# Shaping an antibody interface against YhbY

The target is YhbY, an RNA-binding ribosome assembly protein from Gammaproteobacteria: MSLQARERRNLRRVGHHLDPVVTIGDGGVSDGVIAETNRALKDHELIKVRLPAVEREDRRALADALCAACRAELVQSIGRIVLIYRAAAEPDPNKSNVLRHQLAR

The starting binder is an antibody Fv: VH: EVQLVESGPGLVQPSQSLSITCTVSGFSLEDFSVHWVRQSPGKGLEWLGVIWNDGYTDYNAAFISRLSITKDNSKSQVFFKMNSLQPNDTAVYYCDRMLDGGYKESYWGQGTLVTVSA VL: DVLMTQSPLSLPVSLGDQASISCRSSQTLTISPEFQFLEWYLQKPGQSPKLLIYKVSNRLYGVPDRFSGSGSGTDFTLKISRVEAEDLGVYYCFQDVSESRTFGGGTKLEIK

Predicted structure:
């Protein structure tokens, strides 16, 4: 499902200050990275992922592959960092970056 | 080395439009956003708006009706246009690359003075 | 909009003194401990503002440890433990929590 413009804008605002919590290394979008990303999305809904130091086209391919594998929306790219989003079925108000900022869904 | 440099007209007459160009180096506009801030004696520092790296813009509500920010990624230039200037729009105008959680860095241009004649 | 009120407007000091600058917001800036996006800037004469402190208390790389930030909710403080000549100028707080982004009115740190 595609995010509406207002939702995307609000997610950018909250996400701008987040530190990355997942790093894609030399193995690319491995099963381990996918599992770690899914766990972080379940907990936080909105996260940053650090991409490897490769060309922009390759970074975009990695981001798209991760988002497809995790059923996440790509919200924003900032250098070698991507901000991705997936709503949790029952978000934890103590862990969700969205609920802690009380963002509209 | 990251740099941002503003280039503007200096003097603008009332009711006319202001155009400022921010030329960046040391980073790609496809990777980072650029913000605009002005500084005047009467109102101090005011955030005006941002163009995100994907081309979307957000504006200060007080300026949204007369402000347009665009860019040309291939030229490394961001374009600031503000319509219907009045004397209280006299200020130093800055472009900047603001702090991001993934990048603990902040860079400001030196600013360009714009005077709106009374 | 979130109004940011700084005090004092002018703070005369002697070199070596401790300085304390207050910033108060019209709405809470604290959503959670990780979401307190209050920044402090220093502007020296003839220069653009330079970021010193982000997220209330974190010094940007290269900022001396005599600068410390604290606070939460609507009340924030910047302290300088021993003022040096290079610290003189105007200090601004800045919030980036709501959709509006606003600066405080400034505090001029100057020699008595």
């Amino acid at each position: 499902m595609s995010l509406q413009a207002r939702e995307r804008r609000n997610l950018r605002r909250v996400g701008h200050h987040l530190d990355p919590v997942v790093t894609i290394g030399d193995g690319g979008v491995s099963d381990g990275v996918i599992a770690e990303t899914n766990r972080a999305l379940k907990d936080h809904e909105l996260i940053k992922v650090r991409l490897p130091a490769v060309e922009r086209e390759d970074r975009r391919a990695l981001a798209d592959a991760l988002c497809a594998a995790c059923r996440a929306e790509l919200v924003q790219s900032i250098g070698r960092i991507v901000l991705i989003y997936r709503a949790a079925a029952e978000p934890d108000p103590n862990k969700s970056n969205v609920l802690r900022h009380q963002l509209a869904r | 080395e990251v740099q941002l440099v503003e280039s503007g007209p200096g003097l603008v007459q009332p009711s006319q439009s202001l155009s400022i160009t921010c030329t960046v180096s040391g980073f790609s506009l496809e990777d980072f956003s650029v913000h605009w801030v002005r500084q005047s004696p009467g109102k101090g520092l005011e955030w005006l708006g941002v163009i995100w790296n994907d081309g979307y813009t957000d504006y200060n509500a007080a300026f949204i009706s007369r402000l347009s920010i665009t860019k040309d990624n291939s030229k490394s230039q961001v374009f600031f246009k503000m319509n219907s200037l009045q004397p209280n729009d006299t200020a130093v105008y800055y472009c900047d690359r603001m702090l991001d959680g993934g990048y603990k860095e902040s860079y400001w241009g030196q600013g360009t003075l714009v005077t709106v004649s009374a | 909009d979130v109004l940011m009120t700084q005090s004092p407007l002018s703070l005369p000091v002697s070199l070596g003194d401790q300085a304390s600058i207050s910033c108060r917001s019209s709405q809470t800036l604290t959503i959670s401990p990780e979401f307190q996006f209050l920044e402090w800037y220093l502007q020296k004469p003839g220069q653009s503002p330079k970021l010193l402190i982000y997220k209330v208390s974190n010094r940007l790389y290269g900022v001396p440890d005599r600068f410390s930030g604290s606070g939460s909710g609507t009340d924030f403080t910047l302290k300088i433990s021993r003022v040096e000549a290079e610290d003189l100028g105007v200090y601004y707080c800045f919030q980036d929590v709501s959709e509006s982004r606003t600066f405080g009115g400034g505090t001029k740190l100057e020699i008595k």

Numbering is sequential along each chain rather than by an antibody scheme. Every complex here is a computed model, and every outcome is a prediction, not a measurement.

The site is rich in basic residues. Target Arg9 and Arg12 face CDR-H2, while Arg56 and Arg59 face CDR-H1. CDR-H3 lies against target His16, Lys48 and Ile78, and the light chain covers target His17 and the helix around Arg100. Each variant is compared with its parent, the best design so far.

## CDR-H2 and the light-chain loops

Heavy-chain Tyr56→Phe leaves predicted affinity about the same. Either ring rests against target Arg12, so the hydroxyl appears to add little at this CDR-H2 position.

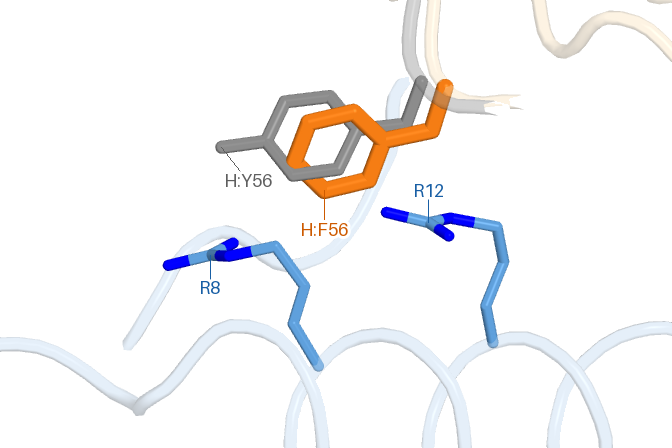
Heavy-chain Tyr56→Phe, with the old side chain in gray, the new one in orange, and target Arg8 and Arg12 in blue. Each close-up shows one of several predicted models, with close polar atoms joined by dashes; only those that persist from model to model count as bonds in the text.

Light-chain Val97→Phe scores level with the parent. This CDR-L3 residue keeps its backbone hydrogen bond to target Arg13, and the ring reaches target His101 and Arg105. Light-chain Phe35 loses its contact with that histidine, which may cancel the gain.

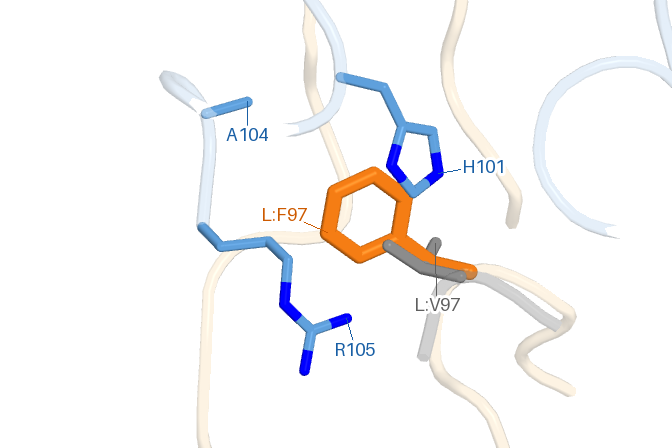
Light-chain Val97→Phe beside target His101, Ala104 and Arg105.

With light-chain Asp96→Asn in CDR-L3, predicted affinity falls sharply. Asn still touches and hydrogen-bonds to target His17, even adding a bond from its backbone, so the contacts do not explain the drop. Since the side chains are similar in shape, the lost charge is a plausible cause.

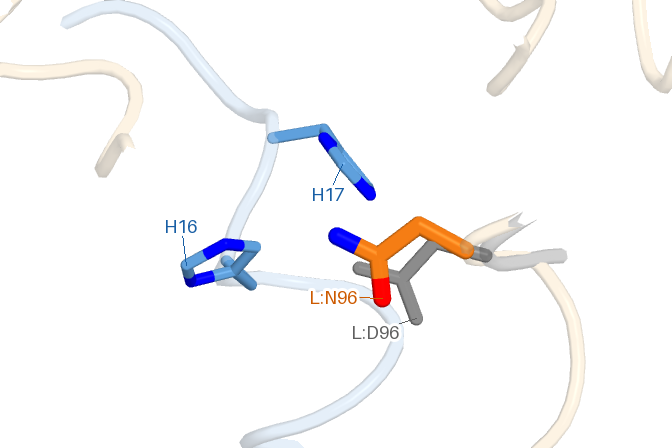
Light-chain Asp96→Asn with target His16 and His17.

Light-chain Phe35→Tyr makes little difference to predicted binding. The CDR-L1 ring stays against target Leu18 and Arg100 but leaves Asn97 and His101, suggesting some latitude in how it sits.

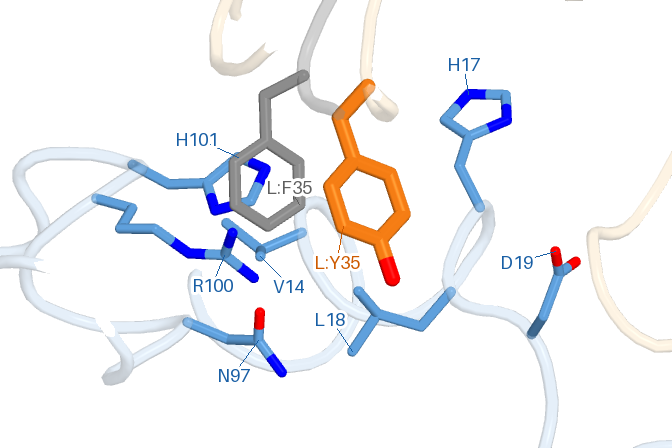
Light-chain Phe35→Tyr among target residues including Leu18, Asn97, Arg100 and His101.

The heavy-chain Tyr56→Asp variant is predicted to bind more tightly and becomes the parent. Where Tyr only lies against target Arg12, Asp adds salt bridges to Arg9 and Arg12, and heavy-chain Asp58 gains one to target Arg13. Given that Phe changes little, these arginines seem to prefer an opposite charge to a ring.

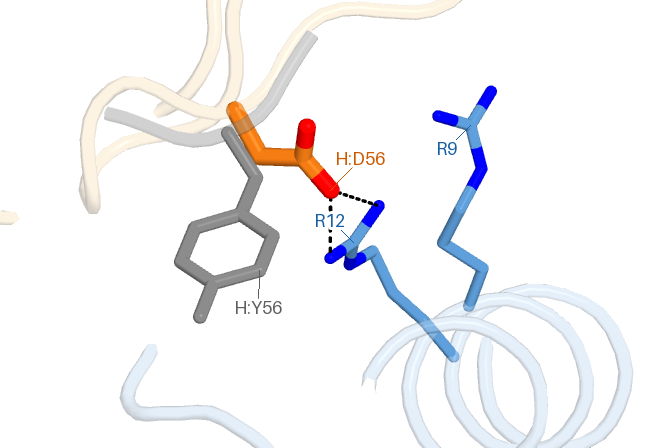
Heavy-chain Tyr56→Asp with target Arg9 and Arg12.

Light-chain Ile31→Thr raises predicted affinity and is carried forward. In both parent and variant, this CDR-L1 residue touches target Ala104, while light-chain Ser32 loses a hydrogen bond to target Arg100. A smaller, polar side chain may suit the spot, but the contacts offer no clear reason.

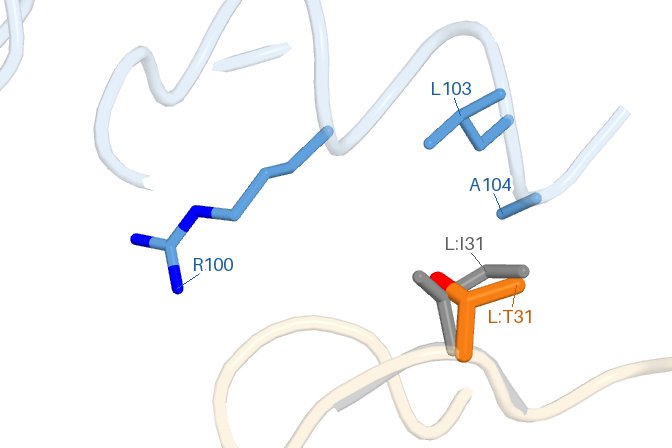
Light-chain Ile31→Thr near target Arg100, Leu103 and Ala104.

## Around the target's histidines and strands

Heavy-chain Gly101→Asp together with light-chain Phe37→Pro scores below the parent. In CDR-H3, Asp loses glycine's backbone hydrogen bond to target His16, touches His17 and brings its charge near target Asp19. In CDR-L1, Pro keeps contact with target His17 but not His101, and light-chain Phe35 leaves target Leu18 and Asn97. Repulsion or lost packing could outweigh the polar contacts gained elsewhere, but neither mutation is tested alone.

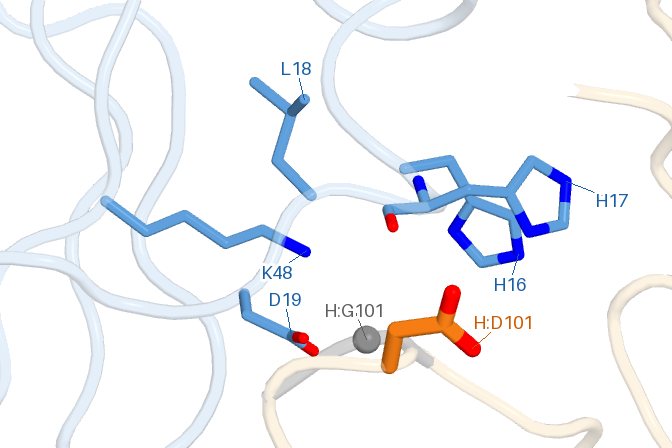
Heavy-chain Gly101→Asp with target residues including His16, His17 and Asp19.

Heavy-chain Asn53→Ser, in CDR-H2, holds predicted affinity steady. Ser keeps the hydrogen bond to the backbone of target Ser77 and gives up the one to Gln76, which appears dispensable.

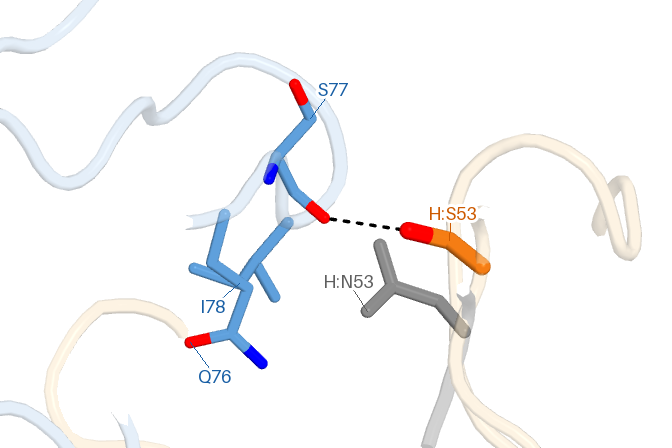
Heavy-chain Asn53→Ser beside target Gln76, Ser77 and Ile78.

Heavy-chain Asn53→Gly also scores about the same as the parent. Gly makes no lasting target contact, so even the bond to target Ser77 seems to contribute little.

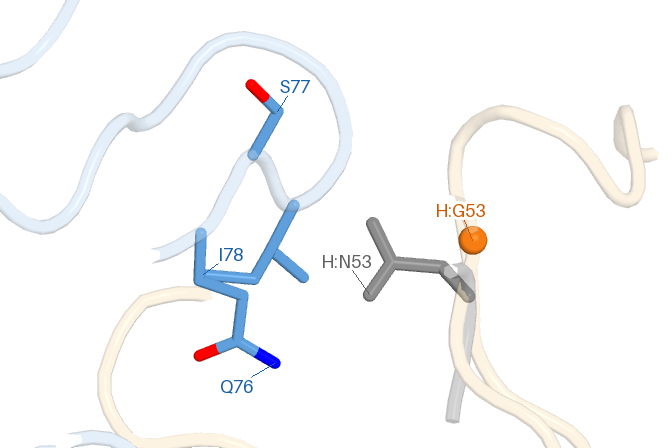
Heavy-chain Asn53→Gly beside target Gln76, Ser77 and Ile78.

The heavy-chain Asp100→Leu variant is predicted to bind more weakly. This CDR-H3 residue still lies against target His16 and Ile78, but loses its hydrogen bond to His16 and its salt bridge to Lys48. New backbone hydrogen bonds from heavy-chain Gly101 and Gly102 apparently do not make up the loss.

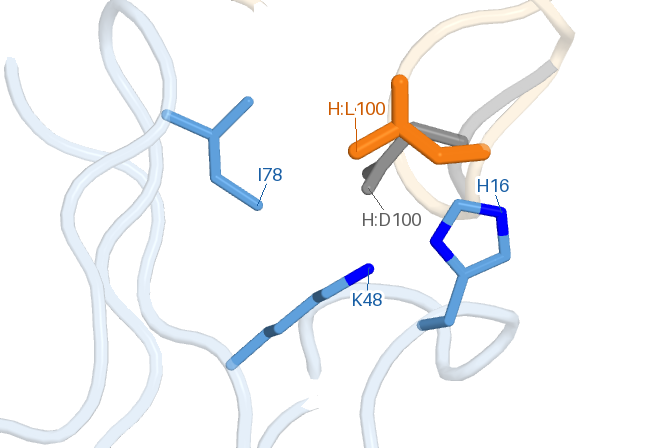
Heavy-chain Asp100→Leu with target His16, Lys48 and Ile78.

After light-chain Glu39→Asn, predicted binding is essentially unchanged. Glu only grazes target His17 and Asn has no stable partner on the target, consistent with a peripheral role for this CDR-L1 position.

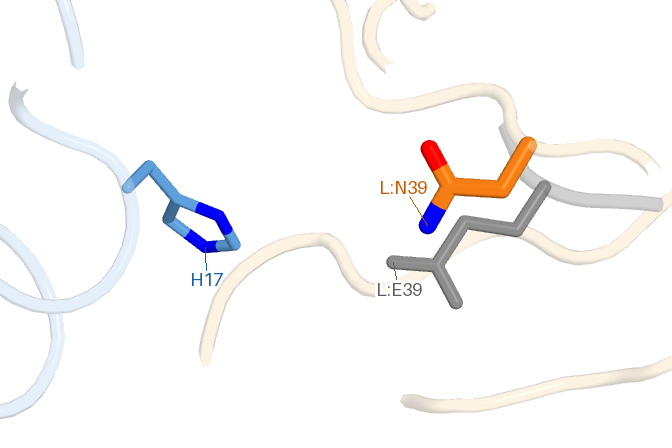
Light-chain Glu39→Asn near target His17.

Heavy-chain Asn53→Val scores on a par with the parent. Val gives up both hydrogen bonds and merely brushes target Ser77. Like Ser and Gly, it suggests that little depends on this side chain.

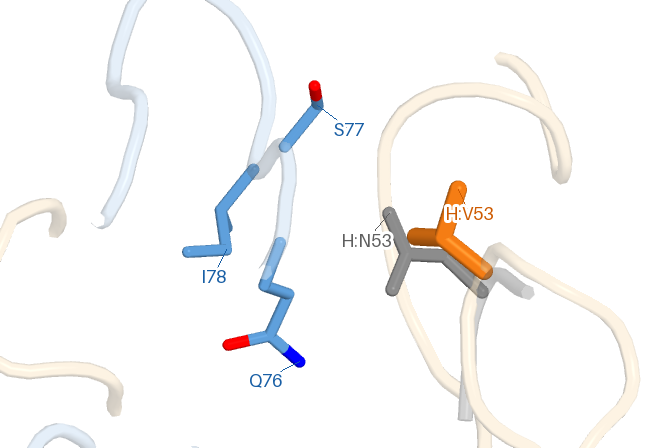
Heavy-chain Asn53→Val beside target Gln76, Ser77 and Ile78.

## Across the heavy-chain loops

When heavy-chain Asp56→Gln and Asp100→Glu are combined, predicted affinity falls. Gln trades the salt bridges to target Arg9 and Arg12 for a hydrogen bond to Arg12. Glu stays against target His16 and Ile78 but, despite its charge, loses the Lys48 salt bridge and the His16 hydrogen bond, perhaps because it is longer. Either mutation could account for the decline.

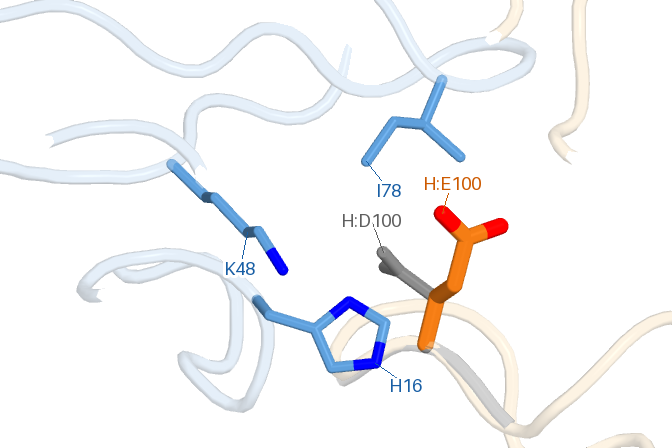
Heavy-chain Asp100→Glu with target His16, Lys48 and Ile78.

Heavy-chain Asp31→Lys with Asp100→His scores far below the parent. The modelled complex is too uncertain to assign new contacts. In the parent, Asp31 of CDR-H1 pairs with target Arg56 and Arg59, and heavy-chain Asp100 with target Lys48. Removing both acids and placing a positive charge near arginines is a likely cause, though the effects cannot be separated.

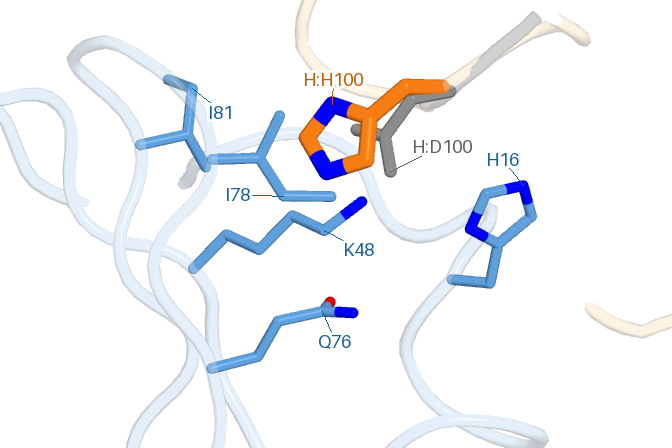
Heavy-chain Asp100→His with target His16, Lys48, Gln76, Ile78 and Ile81.

Heavy-chain Ser28→Gln barely shifts predicted affinity. This CDR-H1 residue exchanges a hydrogen bond to target Arg56 for packing against it, and heavy-chain Glu30 loses its salt bridge to the same arginine. Either neutral side chain seems acceptable.

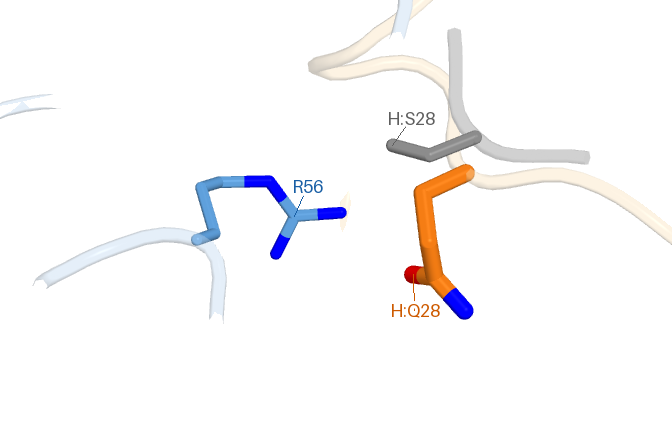
Heavy-chain Ser28→Gln beside target Arg56.

The variant with heavy-chain Phe32→Ile and Gly101→Ser is predicted to bind much more weakly. The CDR-H1 ring covers target Ile78 and Gly79, whereas its replacement hardly reaches Ile78. Ser hydrogen-bonds to target Lys48 and the backbone of Leu18, but glycine's backbone bond to target His16 disappears, as do the contacts of heavy-chain Asp100 with that histidine. Lost packing, a shifted CDR-H3 or both may be responsible.

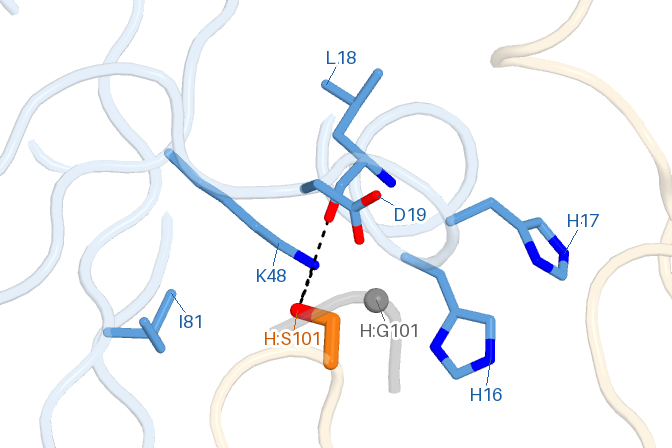
Heavy-chain Gly101→Ser among target residues including His16, Leu18 and Lys48.

With heavy-chain Ser28→Asp and Asp100→Tyr, predicted affinity rises, and both mutations are kept. Asp28 turns the hydrogen bond to target Arg56 into a salt bridge. Tyr100 gives up the salt bridge to target Lys48 and the hydrogen bond to His16, but spreads across target His16, Lys48, Gln76, Ile78 and Ile81 and hydrogen-bonds to Gln76. That broader fit may compensate in a way Leu cannot, although neither mutation can be credited alone.

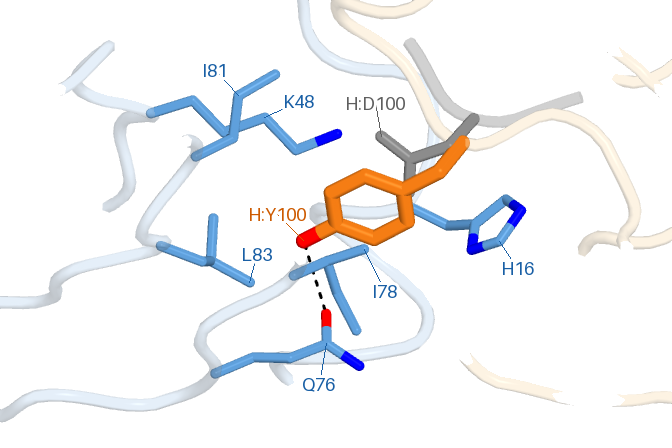
Heavy-chain Asp100→Tyr with target His16, Lys48, Gln76, Ile78, Ile81 and Leu83.

## The whole interface

The best design carries heavy-chain Ser28→Asp, Tyr56→Asp and Asp100→Tyr with light-chain Ile31→Thr. It scores far above the starting Fv, and its interface is modelled with confidence.

Its sequence is: VH: EVQLVESGPGLVQPSQSLSITCTVSGFDLEDFSVHWVRQSPGKGLEWLGVIWNDGDTDYNAAFISRLSITKDNSKSQVFFKMNSLQPNDTAVYYCDRMLYGGYKESYWGQGTLVTVSA VL: DVLMTQSPLSLPVSLGDQASISCRSSQTLTTSPEFQFLEWYLQKPGQSPKLLIYKVSNRLYGVPDRFSGSGSGTDFTLKISRVEAEDLGVYYCFQDVSESRTFGGGTKLEIK

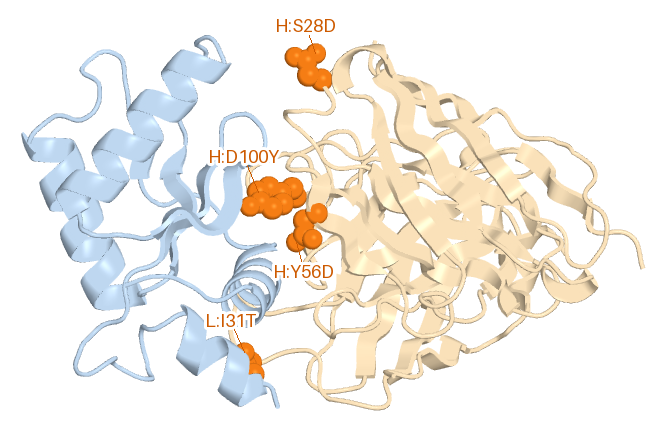
The final complex, with the target in pale blue, the binder in pale orange and the mutated side chains as orange spheres.

The predictions favor acids facing the target's arginines. The clearest case is heavy-chain Asp56, which joins Asp58 against target Arg9 and Arg12. Heavy-chain Asp28, Glu30 and Asp31 form a similar patch against target Arg56 and Arg59. They also favor light-chain Asp96 at target His17, and Thr over Ile at light-chain position 31.

Around target His16 and Ile78, the favored arrangement has aromatic rings at heavy-chain positions 32 and 100 and glycine at 101, though this evidence comes from paired mutations. Heavy-chain position 53 is tolerant, and light-chain position 35 accepts Phe or Tyr.

The predictions argue against neutralizing light-chain Asp96, putting a positive charge opposite the target's arginines, or adding a side chain at heavy-chain position 101. They also discourage giving up the salt bridge at heavy-chain position 100 without gaining broader contact in return.